The target is a bacterial protein containing the nickel-binding C-terminal domain of the transcription factor NikR. The site combines a helix, the strand that follows it, and nearby residues from the N-terminal region, another strand and a second helix.

Target sequence: MSKRVGFVGIIIEDRKKAAHAVNEILSEHAEIIVARVGLPYRERGCSVITLIVDATTDELGALTGRLGALDGVTVKSGLTKQSPS

Starting binder, an antibody Fv: VH: QVQLVQSGAEVKKPGASVKVSCKASGYTFTDHRMNWVRQATGQGLEWMGWMLPHIGFAGYAQKFQGRVTMTRNTSISTAYMELSSLRSEDTAVYYCARLGVNPLEKNPSRSGVWGQGTTVTVSS VL: QSVLTQPPSVSAAPGQKVTISCSGSSSNIGINNVYWYQQLPGTAPKLLIYSNSKRLSGIPDRFSGSKSGTSATLGITGLQTGDEADYYCGTTDLTGIKRRVFGGGTKLTVL

Predicted structure:
């Protein structure tokens, strides 16, 4: 599968204290991450991380699967359609 | 095995440009970010930027922004780094490299591969 | 000035042990994996350790890596004259666009 540009949205519930585990997973997958922005969203009791990625569907699935297995972590992702090359 | 083979040494005058090539083999060129790193004689490693081969997008270290361009030709699996407005301080060995290890890579030794280096000498 | 701080040199006799430190920050080593590279005289660097502590295939187990907080350490036991080289730590800095950062390098002399 060829790489595609995409995004990953990660919501971490503050009370579940999963932020360290999220960062460890992101560090293992750093090769597919192009950019990262974080926002503590205290009004809703959570933190938000948004990633720009360059990944195959398998690479994205490995990342999102590991993140989604964490208690208190919600993940949404998407890749662009396969571009002509 | 994974191999990165770079173009030969260059001697340039101040104000000129240099374009170094890096031909990849042993892997799918468009699947892996390509980095460029330089090293002046007796100095440490200095990261210059990376380029995403399948779309050609590049991210540059701030020090080189405006002087460096990283490109590729996917049909021949070759990455390029061009540095303009050369000065004597740009005299260095220039490397292309795959710096990271992909967690899906079954054989991590396919990562962390460097080209042999290209010596660029800038002198009047 | 390098983003990651390493001692400029270390030395020890054959058979001895040496450690090489690498100090960074919360934006690099604190949240990202550390890599260690060996550069033998006159050659390109080669990767020794990835993901903080994992050795590449073919790297002797007398090379070890670890990370704690914002610092990382490369350990080399049973020193051999062939270990005489420059050693670099590297990691990612994710403040904005992902970029690579290196330590300033450590010259290992085997007496």
């Amino acid at each position: 599968m060829s790489k595609r540009v995409g995004f990953v949205g990660i919501i971490i519930e503050d009370r579940k204290k999963a932020a360290h585990a999220v960062n460890e997973i992101l560090s293992e997958h750093a090769e597919i991450i192009v950019a990262r922005v974080g926002l503590p969203y205290r009004e809703r009791g959570c933190s938000v991380i948004t990633l720009i990625v360059d990944a195959t569907t398998d690479e994205l699935g490995a990342l999102t699967g590991r993140l989604g297995a964490l208690d208190g972590v919600t993940v949404k992702s998407g890749l662009t359609k396969q571009s002509p090359s | 095995q994974v191999q990165l083979v770079q173009s030969g040494a260059e001697v340039k005058k101040p104000g000129a440009s240099v374009k170094v090539s890096c031909k990849a083999s042993g892997y799918t060129f468009t699947d892996h970010r390509m980095n460029w790193v330089r090293q002046a004689t007796g100095q440490g490693l200095e990261w210059m930027g990376w380029m995403l081969p399948h779309i050609g997008f590049a991210g540059y270290a701030q020090k080189f922004q405006g002087r460096v361009t990283m490109t590729r030709n996917t049909s021949i699996s070759t990455a390029y780094m061009e540095l303009s407005s050369l000065r004597s301080e740009d005299t260095a060995v220039y490397y292309c490299a795959r710096l990271g290890v992909n967690p899906l890579e079954k054989n991590p030794s396919r990562s962390g591969v460097w080209g042999q280096g290209t010596t660029v000498t800038v002198s009047s | 000035q390098s983003v990651l701080t390493q001692p400029p040199s270390v030395s020890a006799a054959p058979g001895q042990k040496v450690t090489i430190s690498c100090s960074g920050s919360s934006s690099n080593i604190g949240i990202n994996n550390v890599y260690w590279y060996q550069q033998l005289p006159g050659t390109a660097p080669k990767l020794l350790i990835y993901s903080n502590s994992k050795r590449l295939s073919g790297i002797p187990d007398r090379f070890s890596g670890s990370k704690s907080g914002t610092s990382a350490t490369l350990g080399i036991t049973g020193l051999q004259t062939g270990d005489e080289a420059d050693y670099y730590c590297g990691t990612t800095d994710l403040t904005g666009i992902k970029r690579r950062v290196f330590g300033g390098g450590t010259k290992l002399t085997v007496l």

Numbering is sequential along each chain. On the target, the first helix offers N23, S27, E28, H29, A30 and E31, the following strand V34 to R36, and the second helix D58, E59 and A62, while K3 and D54 face CDR-H2. Every structure and every effect on binding described here comes from computation, not experiment. Each trial makes one swap in the reference, the best design so far.

Which word fits the binding of the heavy-chain H54Y variant, stronger or weaker?

Far weaker, by prediction. In CDR-H2, the histidine rests against target K3 and hydrogen-bonds to its backbone and to target D54. The longer tyrosine may be unable to bridge these partners, but the variant yields no reliable model of the complex in which to check.

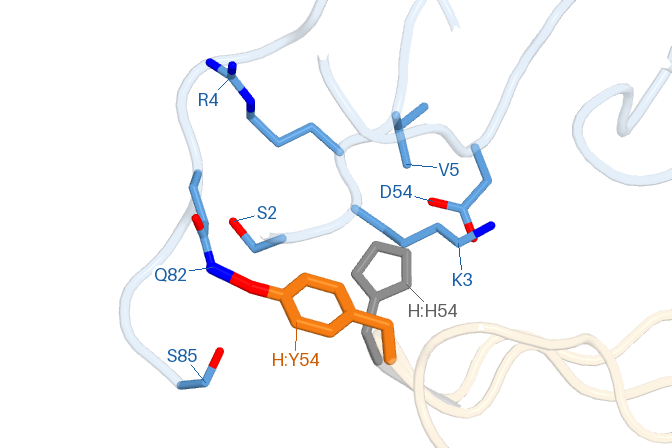
Heavy-chain H54Y near target K3 and D54, with the old side chain gray, the new one orange and target residues blue. These views use one predicted model apiece and draw its polar contacts as dashes; the text goes by what most predictions agree on, which may be fewer bonds.

Could heavy-chain W50L cost the binder some of its grip?

No, the modelled grip stays about as before, and the reference is unchanged. This CDR-H2 tryptophan lies against target V34, whereas the smaller leucine makes no lasting contact with the target. That hydrophobic contact therefore seems dispensable.

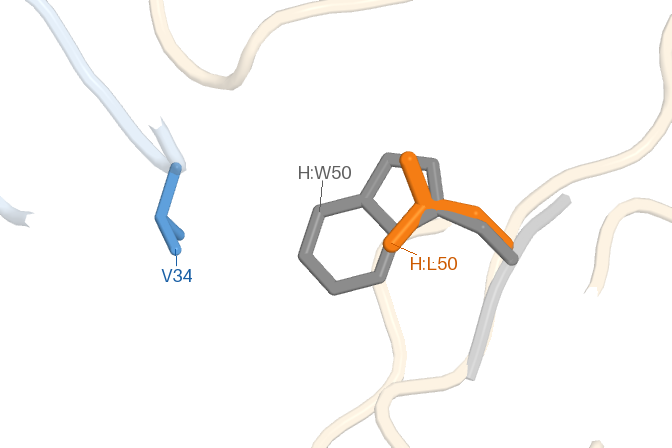
Heavy-chain W50L beside target V34.

True or false: heavy-chain V101P would cost the binder some of its binding.

True, and the predicted loss is large. The valine in CDR-H3 only grazes target E28 and E31, yet with proline the binder cannot be placed with confidence. So little contact hardly explains the loss. Proline restricts the backbone and removes its amide hydrogen, so it may distort the loop.

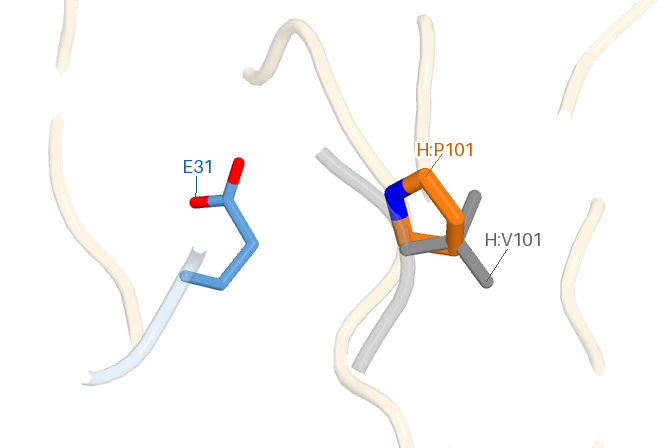
Heavy-chain V101P beside target E31.

Would heavy-chain H54N hurt how this binder sticks to the target?

Yes, it is predicted to hurt. Asparagine keeps the hydrogen bond to target D54 but loses both the packing against target K3 and the bond to its backbone. A polar group that satisfies the aspartate alone is apparently not enough.

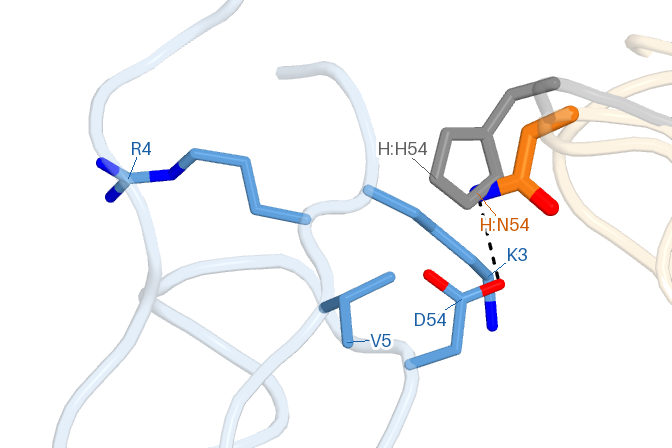
Heavy-chain H54N with target K3, R4, V5 and D54.

Would heavy-chain H54K count as an affinity-maturing change?

No, it sharply erodes computed affinity. A lysine might seem a natural partner for target D54, but no dependable bound arrangement emerges. Possibly its flexible chain cannot replace the ring's contacts, or its positive charge sits badly near target K3 and R4.

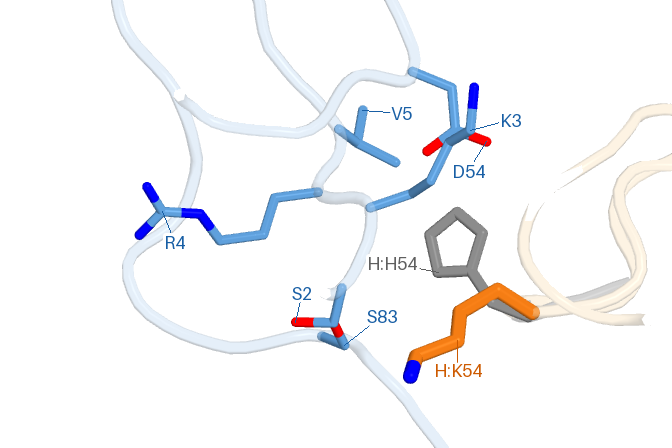
Heavy-chain H54K among target K3, R4 and D54.

Does light-chain N33L make the binder stick better?

Yes, it improves predicted binding, and this variant becomes the reference. The CDR-L1 asparagine hydrogen-bonds to target S27 and E28, while leucine lies against both of these helix residues. Elsewhere, light-chain K98 stops packing against target A30. Exposed hydrogen bonds compete with water, so covering this part of the helix with a nonpolar side chain may be worth more.

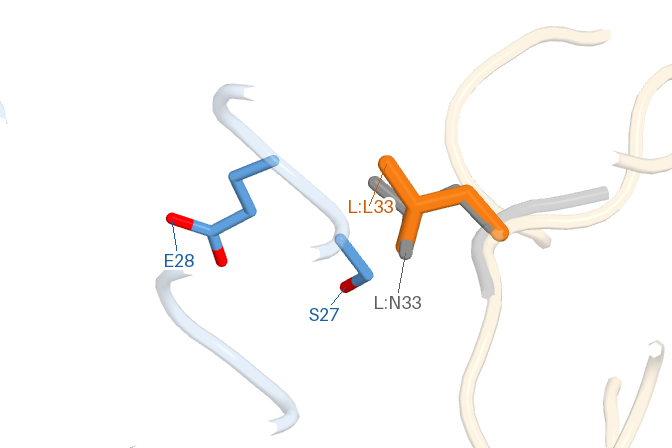
Light-chain N33L beside target S27 and E28.

With light-chain L33 in place, is binding stronger or weaker after heavy-chain H54Y?

Again the prediction is far weaker. In this reference the histidine nestles against target K3 and D54, hydrogen-bonding to the former's backbone and to the latter. Tyrosine once more gives no trustworthy complex, so its contacts are unknown.

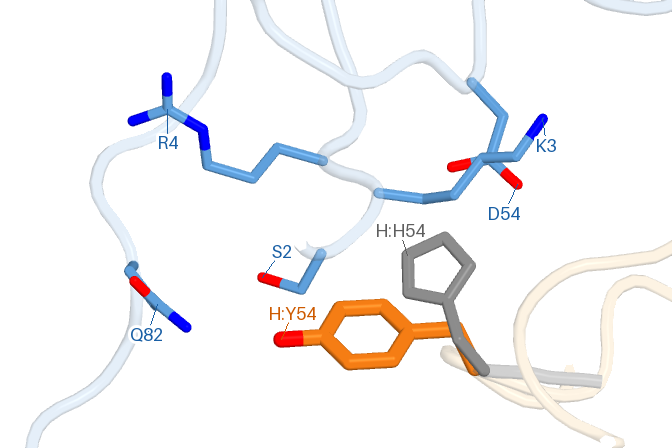
Heavy-chain H54Y near target S2, K3, R4 and D54.

Could heavy-chain N102D loosen the binder's grip?

No, the computed grip is about the same, and the swap is not kept. The CDR-H3 asparagine's hydrogen bond to target E59 gives way to a negative charge near target E31 and E59. Heavy-chain P103 trades contact with target E28 for I32, and heavy-chain L104 loses target A62. These changes look unfavorable on balance and do not explain the even result.

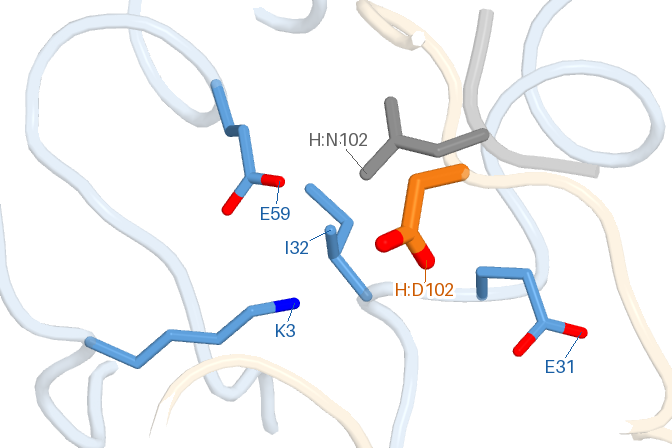
Heavy-chain N102D with target E31, I32 and E59.

True or false: light-chain K98I would cost the binder some of its binding.

False; it is predicted to gain binding, and the swap joins light-chain N33L in the reference. This CDR-L3 position gives up a salt bridge to target E31 and a hydrogen bond to the backbone of target A30. Isoleucine keeps the backbone-to-backbone bond with target V34 and settles against target I33 and V34, while the backbone of heavy-chain G100 gains a hydrogen bond to target E31. A branched hydrophobic side chain plausibly suits this nonpolar patch better than a charged one.

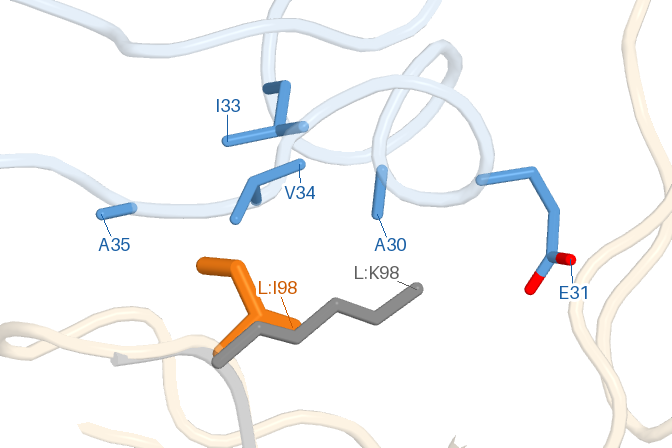
Light-chain K98I with target A30, E31, I33 and V34.

Would heavy-chain H54Y hurt binding now that light-chain I98 is present?

Yes, it is expected to hurt. This time tyrosine can be modelled, touching target K3 and hydrogen-bonding to its backbone, and heavy-chain I55 gains contact with target V5. However, the histidine's packing and hydrogen bond with target D54 disappear, which probably outweighs those gains.

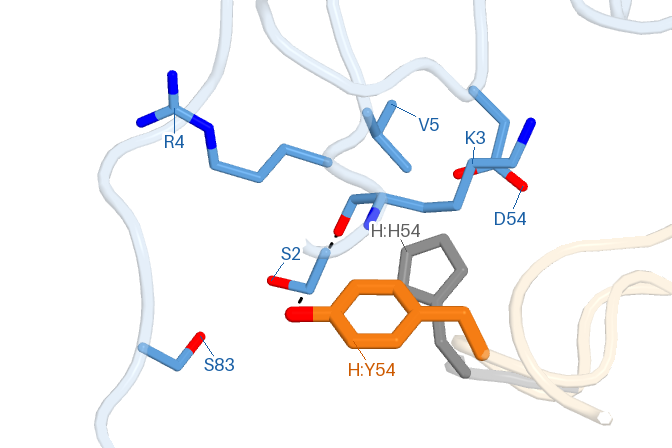
Heavy-chain H54Y near target K3, V5 and D54.

Would light-chain V34I be considered an affinity-maturing change?

Yes, it raises predicted affinity and is carried into the reference. Neither valine nor isoleucine at this CDR-L1 position makes steady contact with the target, so the contacts offer no explanation. The extra carbon might improve packing within the antibody and support the loop.

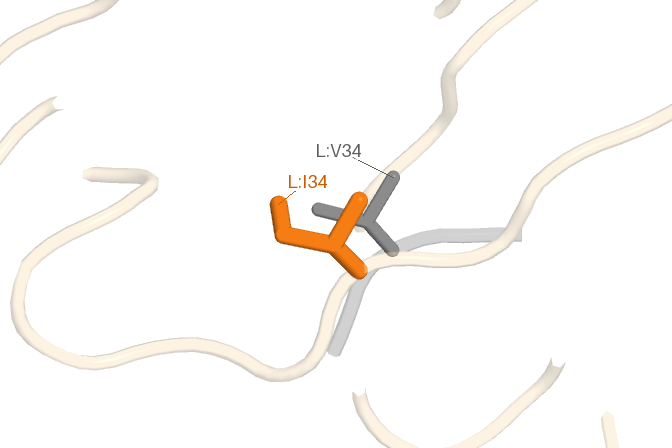
Light-chain V34I, with no target residue close enough to be drawn.

On this updated reference, does heavy-chain H54Y make the binder stick better?

No, it makes modelled binding worse. Tyrosine still leans on target K3, but lacks the histidine's hydrogen bonds to that residue's backbone and to target D54. Ring packing alone appears insufficient here.

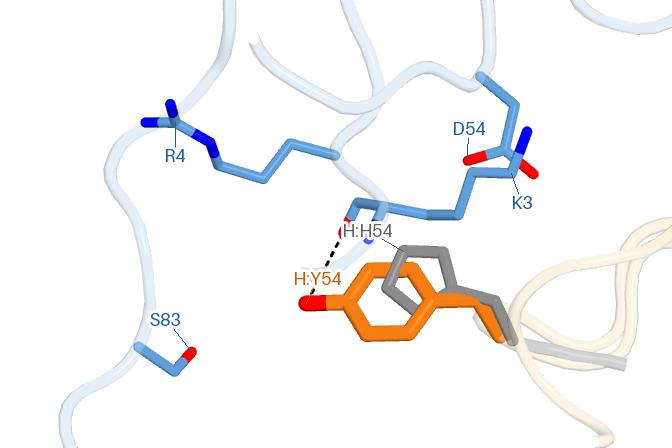
Heavy-chain H54Y with target K3, R4, D54 and S83.

Stronger or weaker: which describes the binding of the light-chain G30V variant?

Neither; the prediction is about equal, so glycine stays. Both residues merely brush target H20 from CDR-L1. There seems to be room for a side chain, but little for valine to grip.

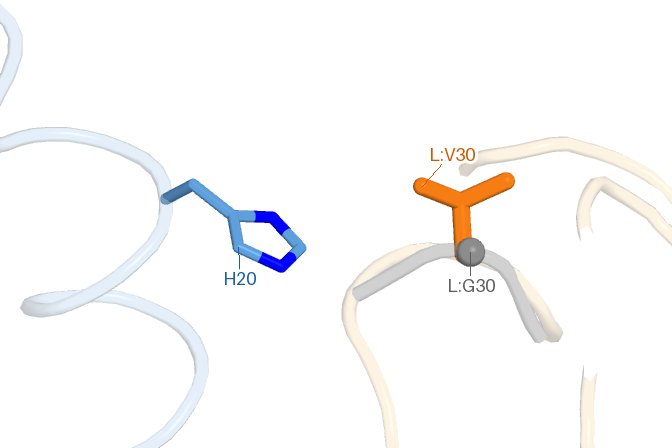
Light-chain G30V beside target H20.

Could light-chain T92V cost the binder some of its hold?

No, the computed hold stays much as before, and so does the reference. Threonine and valine have similar shapes, and each sits against target A30 from CDR-L3. The threonine hydroxyl apparently matters little.

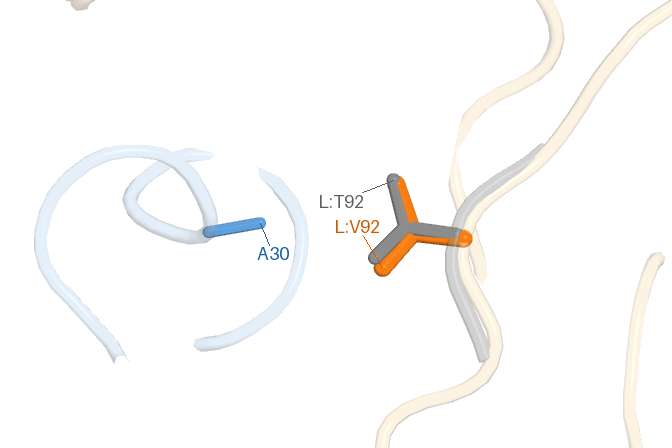
Light-chain T92V beside target A30.

True or false: light-chain S53D would weaken binding.

False; binding is predicted to be retained, though the swap is not adopted. Neither residue at this CDR-L2 position keeps in touch with the target, so the added charge is probably too distant to matter.

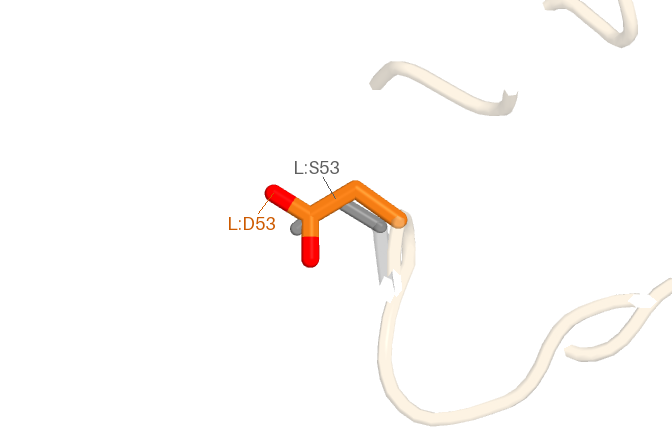
Light-chain S53D, with no target residue near enough to appear.

Would light-chain I98R hurt how the binder sticks?

Yes, it is predicted to hurt badly. Arginine keeps the backbone bond with target V34 and the contact with target I33, but loses the packing against V34 and brings a positive charge near target R36. Around it, light-chain L33 loses a backbone hydrogen bond to target S27, light-chain T92 leaves target A30, and light-chain L94 shifts from target L26 to R36. Heavy-chain R33 gains a bond to the backbone of target E31, but repulsion and disturbed packing likely dominate.

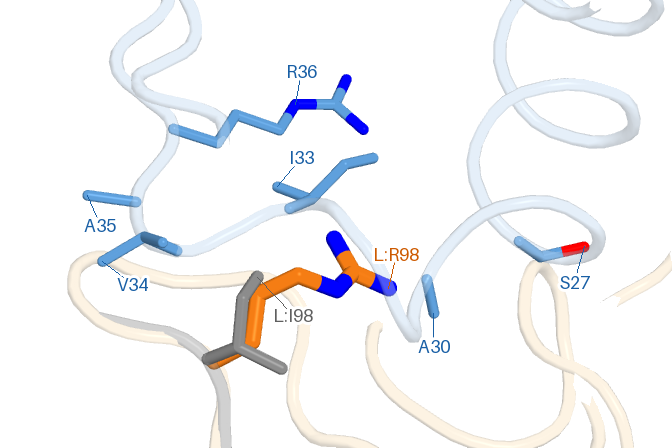
Light-chain I98R among target I33, V34 and R36.

Which design comes out best overall?

It is the one carrying light-chain N33L + V34I + K98I. It is predicted to bind far better than the starting design, and its interface is modelled with confidence.

Final sequence: VH: QVQLVQSGAEVKKPGASVKVSCKASGYTFTDHRMNWVRQATGQGLEWMGWMLPHIGFAGYAQKFQGRVTMTRNTSISTAYMELSSLRSEDTAVYYCARLGVNPLEKNPSRSGVWGQGTTVTVSS VL: QSVLTQPPSVSAAPGQKVTISCSGSSSNIGINLIYWYQQLPGTAPKLLIYSNSKRLSGIPDRFSGSKSGTSATLGITGLQTGDEADYYCGTTDLTGIIRRVFGGGTKLTVL

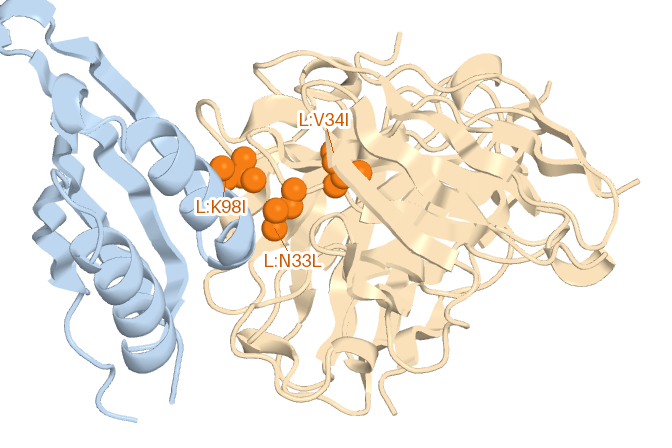
The whole final complex, with the target pale blue, the binder pale orange and the side chains of light-chain N33L + V34I + K98I as orange spheres.

What does this target want from a binder?

The predictions favor nonpolar side chains at two light-chain contacts: leucine at 33 against target S27 and E28, and isoleucine at 98 against target I33 and V34. They also favor isoleucine at light-chain 34, perhaps for indirect support. Alongside these, the backbones of light-chain G96 and I98 pair with the target strand, and light-chain R100 forms a salt bridge with target E31.

On the heavy chain, they favor histidine at 54, the only residue tried there that is seen to engage both target K3 and D54. They also favor keeping valine at heavy-chain 101, in the loop where P103 and L104 cover the target's helices. Heavy-chain 50 and 102 and light-chain 30, 53 and 92 tolerate the swaps tried, without clear gain. The predictions argue against tyrosine, asparagine or lysine at heavy-chain 54, proline at heavy-chain 101, and a positive charge at light-chain 98, especially arginine close to target R36.